A Nanobody Against the Competence Protein TfoX

The site on the competence protein TfoX posed a problem of mixed chemistry. On a largely helical surface, phenylalanine, leucine and methionine lay among glutamates, lysine and arginine, so a binder had to cover nonpolar groups without stranding the charges beside them. All structures and binding effects described here were predictions, plausible estimates that no experiment had checked.

Target sequence: MKLSELPNIGKTLEQKLLNAGITSHEQLSETGAENTFLRLEIEDESACYNMLCALEGAIQGIRWHQLSKERKDELKEFLRLKRM

Starting nanobody: QVQLVETGGGLVQTGGSLRLSCKASGRGFEIDIAGWFRQAPGKERDFVAKILWSGSGTTYADSVKGRFTISRDNASNMVYLLMNNLKPEDTAVYYCAALVEGPDSEGNQRWKVYWGQGTQVTVSS

The predicted pose of the binder on its target:
């Protein structure tokens, strides 16, 4: 199954994941959203949160807006501490 | 599960010093980043300082640079905040925070921030 067939992952993000050595849903799930995001080295702060949510949703098999508030808050706190 | 407990707060005069301590305890955890935040009455919680657990870097809010020093002790899982030249504006509840990486209850890699209960620092004129 191609990464771009997962929710929230388009062709551009799929190519970034492939370039970072992530080639399957299983590998994406094992790596996790936070570690995958760190591997991609995205600098735009607003795009960083959106990408984190996209990755997490893809791992769970849901659209990013369906993520729980608790998980969204965890991703925000992760990003805040990592980027400050 | 990780628990953070702050100590060392109290009442101090302007120009004085305090050292806050934060003990992280629990099972099977690895700290990646630790930090201090503070919240004055009626205000939002503000960043104060953070330290990379590797020891490779520290970051400070502009309002505390040159006055506060964050440090950590890997062996004891302690985080410290040395506060010098304290001002009334530094009056707040100070919270310790830690970003921890590890498997969740289902074995998936997860990053989570834990918070302490806070310790009051009051700086009198």
């Amino acid at each position: 199954m191609k990464l771009s067939e997962l929710p929230n992952i388009g062709k551009t993000l799929e190519q970034k994941l492939l370039n970072a050595g992530i080639t399957s849903h299983e590998q994406l799930s094992e790596t996790g959203a936070e570690n995958t995001f760190l591997r991609l080295e995205i600098e735009d702060e607003s795009a960083c949160y959106n990408m984190l949510c996209a990755l997490e949703g893809a791992i769970q098999g849901i659209r990013w807006h369906q993520l729980s508030k608790e998980r969204k808050d965890e991703l925000k706190e992760f990003l805040r501490l990592k980027r400050m | 599960q990780v628990q953070l407990v702050e100590t060392g707060g109290g009442l101090v005069q302007t120009g004085g010093s305090l050292r806050l301590s934060c003990k992280a305890s629990g099972r099977g955890f690895e700290i990646d980043i630790a930090g201090w935040f503070r919240q004055a009455p009626g205000k939002e919680r503000d960043f104060v300082a953070k330290i990379l657990w590797s020891g490779s870097g520290t970051t400070y809010a502009d309002s505390v640079k040159g006055r506060f020093t964050i440090s950590r002790d890997n062996a004891s899982n302690m985080v410290y905040l040395l506060m010098n030249n304290l001002k009334p504006e530094d009056t707040a509840v100070y919270y310790c925070a830690a970003l921890v990486e590890g498997p969740d209850s289902e074995g998936n890699q997860r990053w989570k921030v834990y918070w302490g209960q806070g310790t009051q620092v009051t700086v009198s004129s």

Residues are numbered sequentially along each chain, without an antibody numbering scheme. Every mutation was made in the nanobody, and each design was built from and compared with the template, the best sequence up to that point.

1. Glu101 was mutated to Ser and Arg110 to Trp, both in CDR3. The glutamate had hydrogen-bonded to target Asn35, while the arginine had formed a salt bridge with target Glu74 and lain against the like-charged Arg71. Computed binding went down sharply, and no reliable pose emerged. Serine may have been too short to reach Asn35, and tryptophan could not replace an ion pair, but the two effects were not separable.

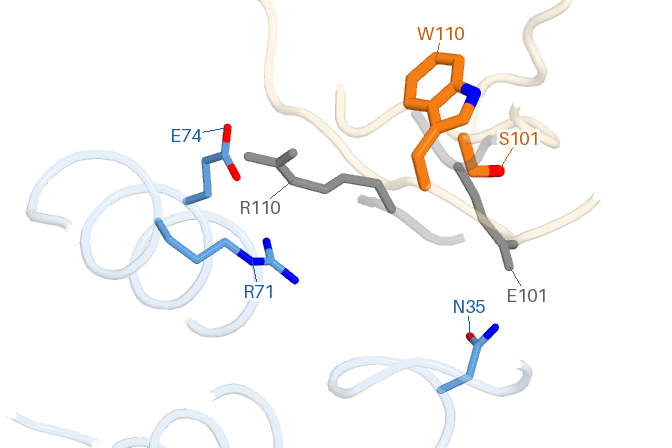
Arg110 to Trp and Glu101 to Ser, laid onto the template's pose near target Asn35, Arg71 and Glu74, with old side chains gray, new ones orange and target residues blue. In every panel, a dashed line is a polar contact in that particular model; the discussion ignores those that don't recur across predictions.

2. Asp32 in CDR1, the salt-bridge partner of target Lys82, became Ile. Leu99 in CDR3, which had rested on target Phe78 and Leu81, became Phe. The pair was predicted to destabilize the complex severely, leaving its geometry uncertain. Loss of the charge pair or crowding by the larger ring could have been responsible.

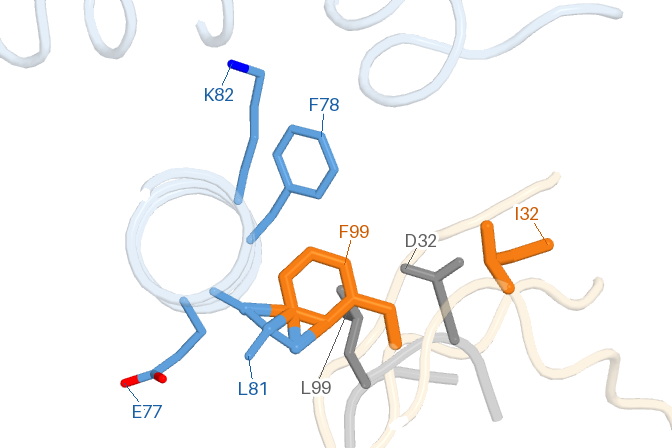
Leu99 to Phe and Asp32 to Ile, with target Glu77, Phe78, Leu81 and Lys82.

3. This design combined Ile33 to Trp in CDR1 with Val113 to Pro in CDR3. Both original residues had touched target Leu81, the isoleucine also reaching Lys82 and the valine Glu77. The modelled interaction got weaker, and the nanobody could not be placed with confidence. An indole may have been too bulky here, or proline may have distorted the end of the loop.

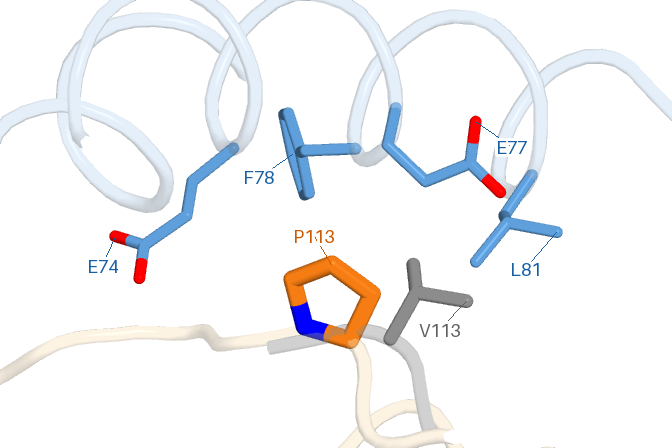
Val113 to Pro, with target Glu74, Glu77, Phe78 and Leu81.

4. Thr59 in CDR2, which had only grazed target Met84, was changed to Trp, and Arg110, the partner of target Glu74, to Lys. The modelled interface deteriorated badly, with no dependable binding mode. Since lysine preserved the charge, the cost may have come from losing the broad, multiply hydrogen-bonding guanidinium group, or from the added bulk at 59.

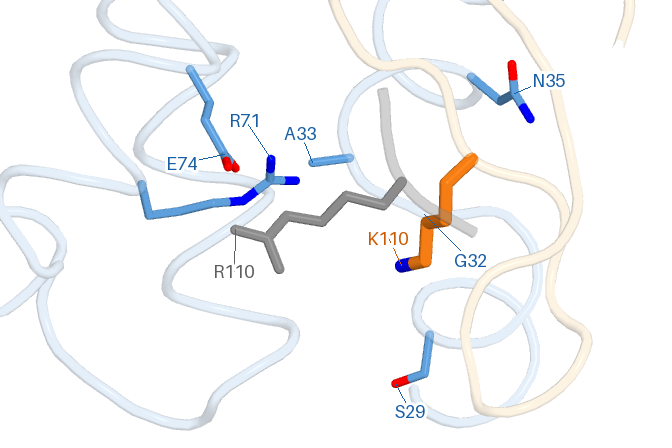
Arg110 to Lys, with target Ser29, Gly32, Ala33, Asn35, Arg71 and Glu74.

5. Ile33 to Leu and Leu99 to Ser altered two side chains that had packed around target Leu81, one extending to Lys82 and the other to Phe78. A large fall in computed binding followed, and the pose was unresolved. Serine was the likelier culprit, since a small hydroxyl side chain would cover little of that nonpolar patch, although neither mutation was tested alone.

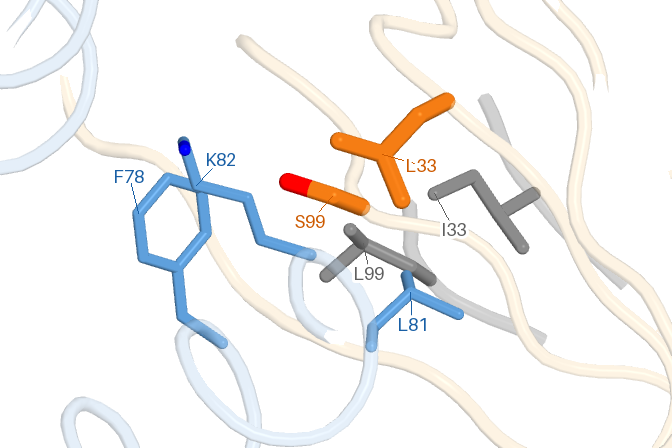
Leu99 to Ser and Ile33 to Leu, with target Phe78, Leu81 and Lys82.

6. Lys50 in CDR2 was replaced by Val, and Arg110, with its bridge to target Glu74, by Asn. The lysine had hydrogen-bonded to the backbone of target Leu81 and Met84 while packing against the methionine. The modelled interaction became much weaker and no trustworthy arrangement was found. Both replacements were shorter and uncharged, so probably neither could reach the former polar partners.

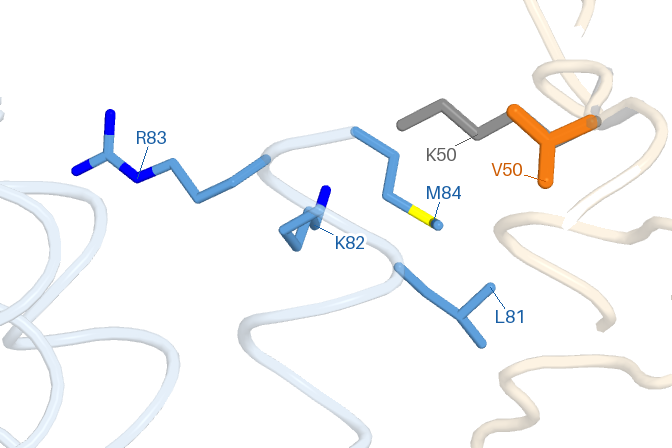
Lys50 to Val, laid onto the template's pose beside target Leu81, Lys82, Arg83 and Met84.

7. Lys50, the donor to the target backbone at Leu81 and Met84, was mutated to Tyr, together with Lys112 to Glu in CDR3. Lys112 had made only marginal contact with target Glu74. These changes were predicted to destabilize the complex greatly, and its structure remained in doubt. A rigid phenol would poorly imitate a flexible ammonium donor, and the new carboxylate may have been repelled by Glu74.

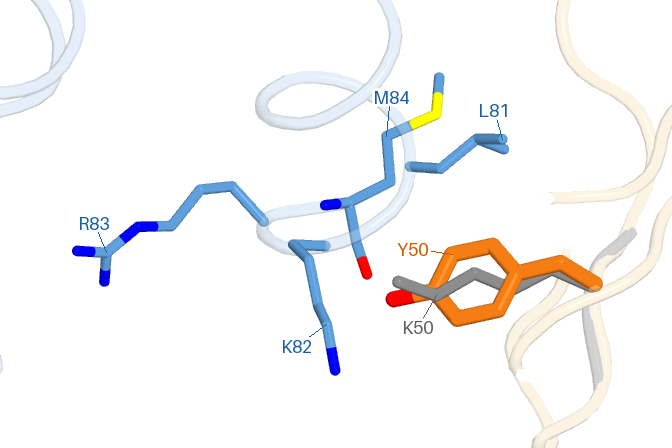
Lys50 to Tyr, laid onto the template's pose beside target Leu81, Lys82, Arg83 and Met84.

8. The single mutation Trp111 to His involved a CDR3 residue that had touched target Glu34, Asn35, Leu38, Phe78 and Lys82 and hydrogen-bonded to Asn35. Computed binding stayed about level, and the template was retained. Histidine kept the hydrogen bond and the packing on Glu34 and Phe78, though framework Phe37 lost contact with target Arg80. A smaller ring apparently supplied most of what mattered.

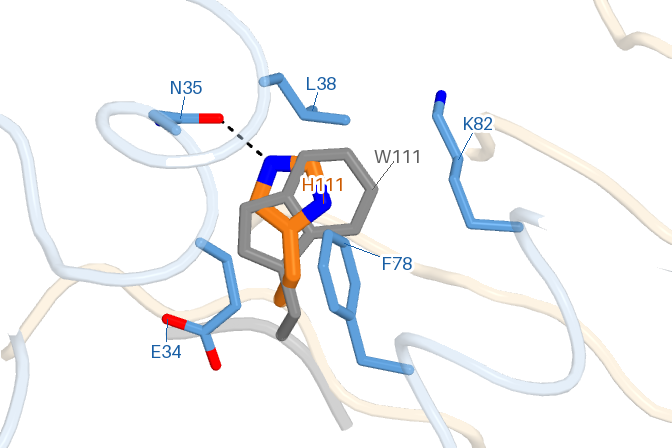
Trp111 to His, with target Glu34, Asn35, Leu38, Phe78 and Lys82.

9. Ala34 of the nanobody's CDR1, which had no persistent contact with the target, was mutated to Met. The modelled interface improved, and this design became the template. Methionine made no steady contact either, but Trp111 gained a backbone hydrogen bond to target Glu34. The effect was presumably indirect, perhaps through fuller packing within the nanobody that steadied its loops.

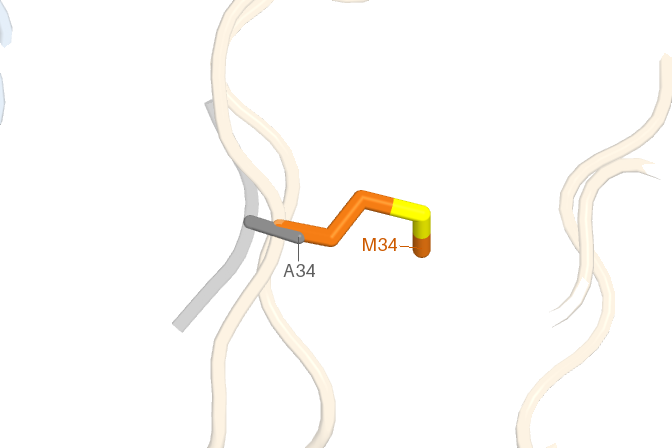
Ala34 to Met, with no target residue close enough to be drawn.

10. Two CDR3 mutations came together, Gln109 to Pro and Val113 to Thr. The glutamine had brushed target Glu30, Thr31, Gly32, Glu34 and Asn35, and the valine had packed on Glu77 and Leu81. Computed binding went up markedly, and both were carried forward. Proline settled against target Thr31, while threonine kept the valine's contacts. Proline may have stiffened the loop in a suitable shape, and threonine's hydroxyl may have suited a partly polar spot, but their shares were unknown.

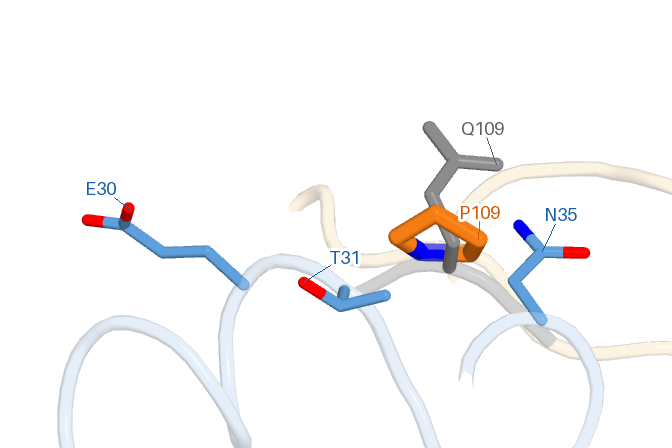
Gln109 to Pro, with target Glu30, Thr31 and Asn35.

11. In CDR3, Asn108 and Thr113 were each changed to His. The asparagine had lightly touched target Ser29 and Glu30, and the threonine had lain on Glu77 and Leu81. The modelled interaction got considerably weaker. His108 packed on Ser29 and Glu30 and hydrogen-bonded to the Ser29 backbone, but His113 retained only Glu77. New peripheral contacts seemingly did not repay the loss of cover on Leu81.

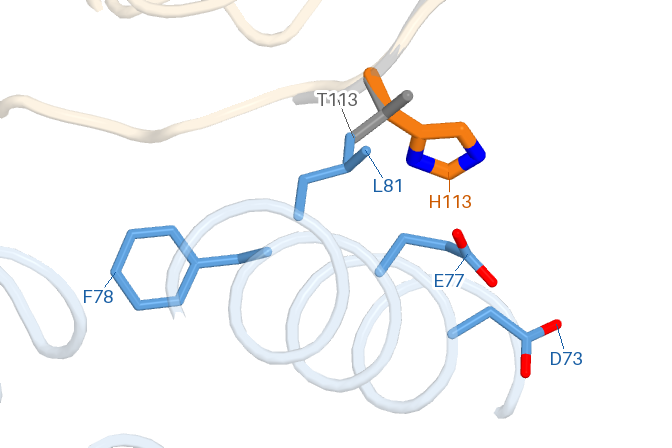
Thr113 to His, with target Asp73, Glu77, Phe78 and Leu81.

12. Lys50 to Tyr was paired with Trp111 to Lys. The former residue had held the target backbone at Leu81 and Met84, and the latter had spanned target Glu34, Asn35, Leu38, Phe78 and Lys82. The modelled interface deteriorated sharply, and the nanobody adopted a different pose. Tyr50 now hydrogen-bonded to the backbone of target Glu74 and packed on Glu77 and Phe78, while Lys111 lay near the like-charged Arg80. Removing two anchors at once probably left too little to maintain the original orientation.

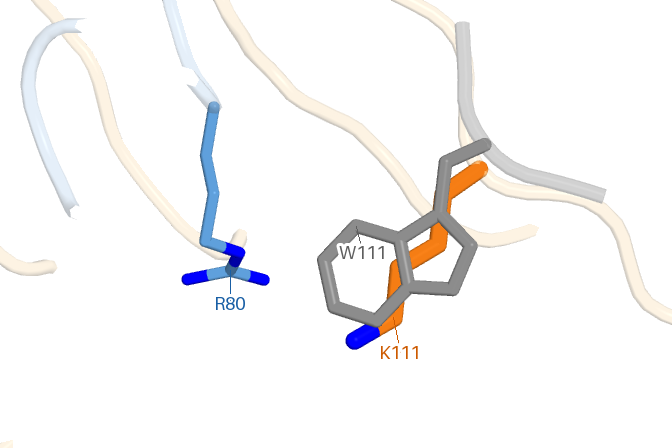
Trp111 to Lys near target Arg80, with the template laid onto the variant's pose.

13. Leu99, seated on target Phe78 and Leu81, was mutated to Ile with no other change. This was predicted to destabilize the complex. Isoleucine touched the same two residues, so the contacts did not explain the loss. Branching nearer the backbone may have fitted less well, and a need for leucine's particular shape would also agree with the earlier Phe and Ser designs.

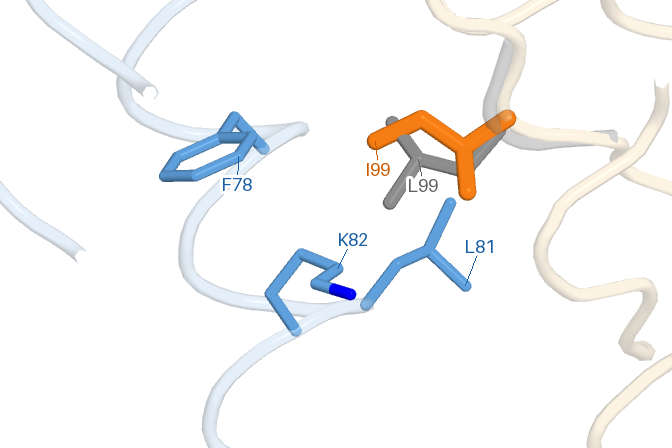
Leu99 to Ile, with target Phe78, Leu81 and Lys82.

14. Ser56 in CDR2, which lacked a stable target contact, became Gly, and Trp111, the broad contact extending from target Glu34 to Lys82, became Phe. The modelled interaction got stronger, making this the new template. Gly56 remained out of steady contact. Phe111 kept the backbone hydrogen bond to Glu34 and packed on Glu34, Asn35 and Phe78, giving up Leu38, Lys82 and the hydrogen bond to Asn35. Nearby, Asn108 gained packing on target Ser29 and Pro109 on Glu30, and Arg110 switched its salt bridge from target Glu74 to Glu56. The smaller ring may have let CDR3 reseat, though the glycine could also have contributed.

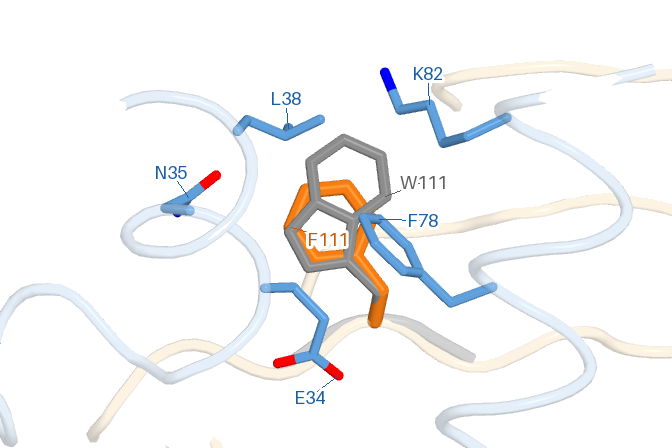
Trp111 to Phe, with target Glu34, Asn35, Leu38, Phe78 and Lys82.

15. Ile33, which had packed on target Leu81 and Lys82, was changed to Leu, and Gly57, a CDR2 residue without lasting contacts, to Ile. Computed binding was essentially unchanged, so the template stood. Leu33 touched only Leu81, and Ile57 found no steady partner. Lys50 lost its packing on target Met84, and Lys112 lost a salt bridge that it made with target Glu74 in the template. This tolerance suggested that Ser99 had been the main liability in design 5, albeit on a different template.

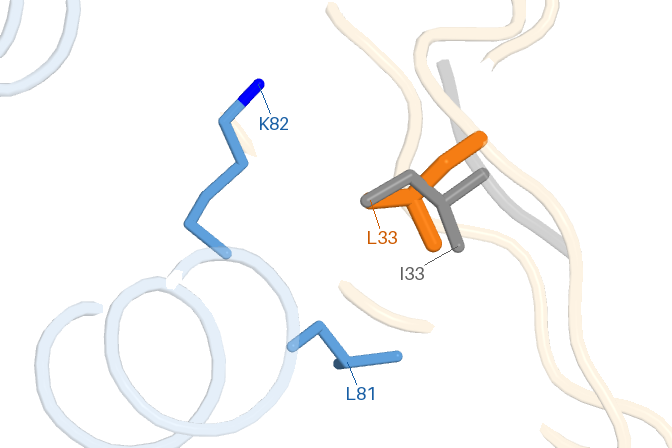
Ile33 to Leu, with target Leu81 and Lys82.

16. Glu101 to Ile and Asn108 to Tyr replaced the CDR3 residues that had hydrogen-bonded to target Asn35 and packed on Ser29, respectively. Computed binding went down steeply, and the pose shifted. Ile101 had no steady contact, while Tyr108 reached the backbone of target Ala20 and packed on Arg39. Framework Phe37 traded target Met84 for Glu77, Leu99 left Leu81, and Pro109 left Glu30. Framework Glu44 paired with target Lys69 but approached the like-charged Asp73. The missing hydrogen bond or the bulky tyrosine may have displaced the nanobody.

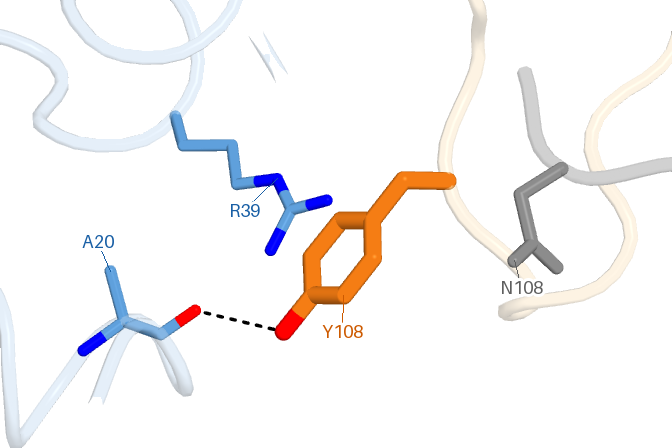
Asn108 to Tyr near target Ala20 and Arg39, with the template laid onto the variant's pose.

Design 14 was the best overall, with a confidently modelled interface and computed binding far above that of the start. It carried Ala34 to Met, Ser56 to Gly, Gln109 to Pro, Trp111 to Phe and Val113 to Thr.

Final nanobody: QVQLVETGGGLVQTGGSLRLSCKASGRGFEIDIMGWFRQAPGKERDFVAKILWSGGGTTYADSVKGRFTISRDNASNMVYLLMNNLKPEDTAVYYCAALVEGPDSEGNPRFKTYWGQGTQVTVSS

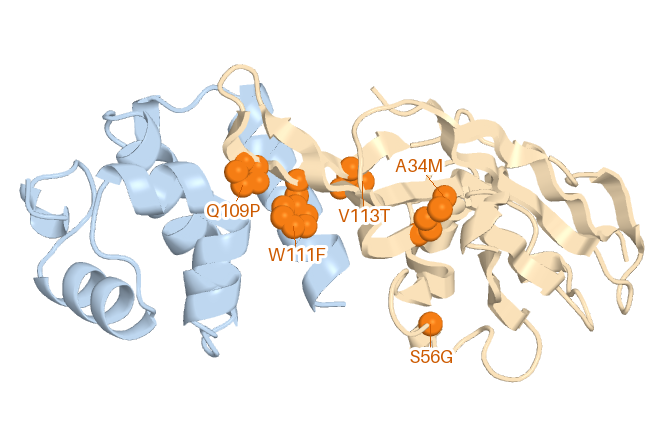
The final complex, with the target pale blue, the nanobody pale orange and the side chains that differ from the start as orange spheres.

The predictions favored close nonpolar cover of target Phe78, Leu81 and Met84. In the nanobody this meant leucine specifically at 99, an aliphatic residue at 33, a compact one such as threonine at 113, and the framework phenylalanines at 37 and 47. Position 111 suited an aromatic ring against target Glu34, Asn35 and Phe78, but did not require tryptophan. Proline at 109 and methionine at 34 belonged to the favored combination, the latter without steady target contact.

Around this core, the predictions favored keeping the polar partners: Asp32 for target Lys82, Lys50 for the backbone at Leu81 and Met84, Glu101 for Asn35, and Arg110 for Glu56 or Glu74, with Lys112 also able to pair with Glu74. The evidence for these came from paired mutations and so was less direct. The changes to avoid were those that removed these polar groups, reshaped Leu99, or added bulk at 108 and 113 at the expense of packing on target Leu81.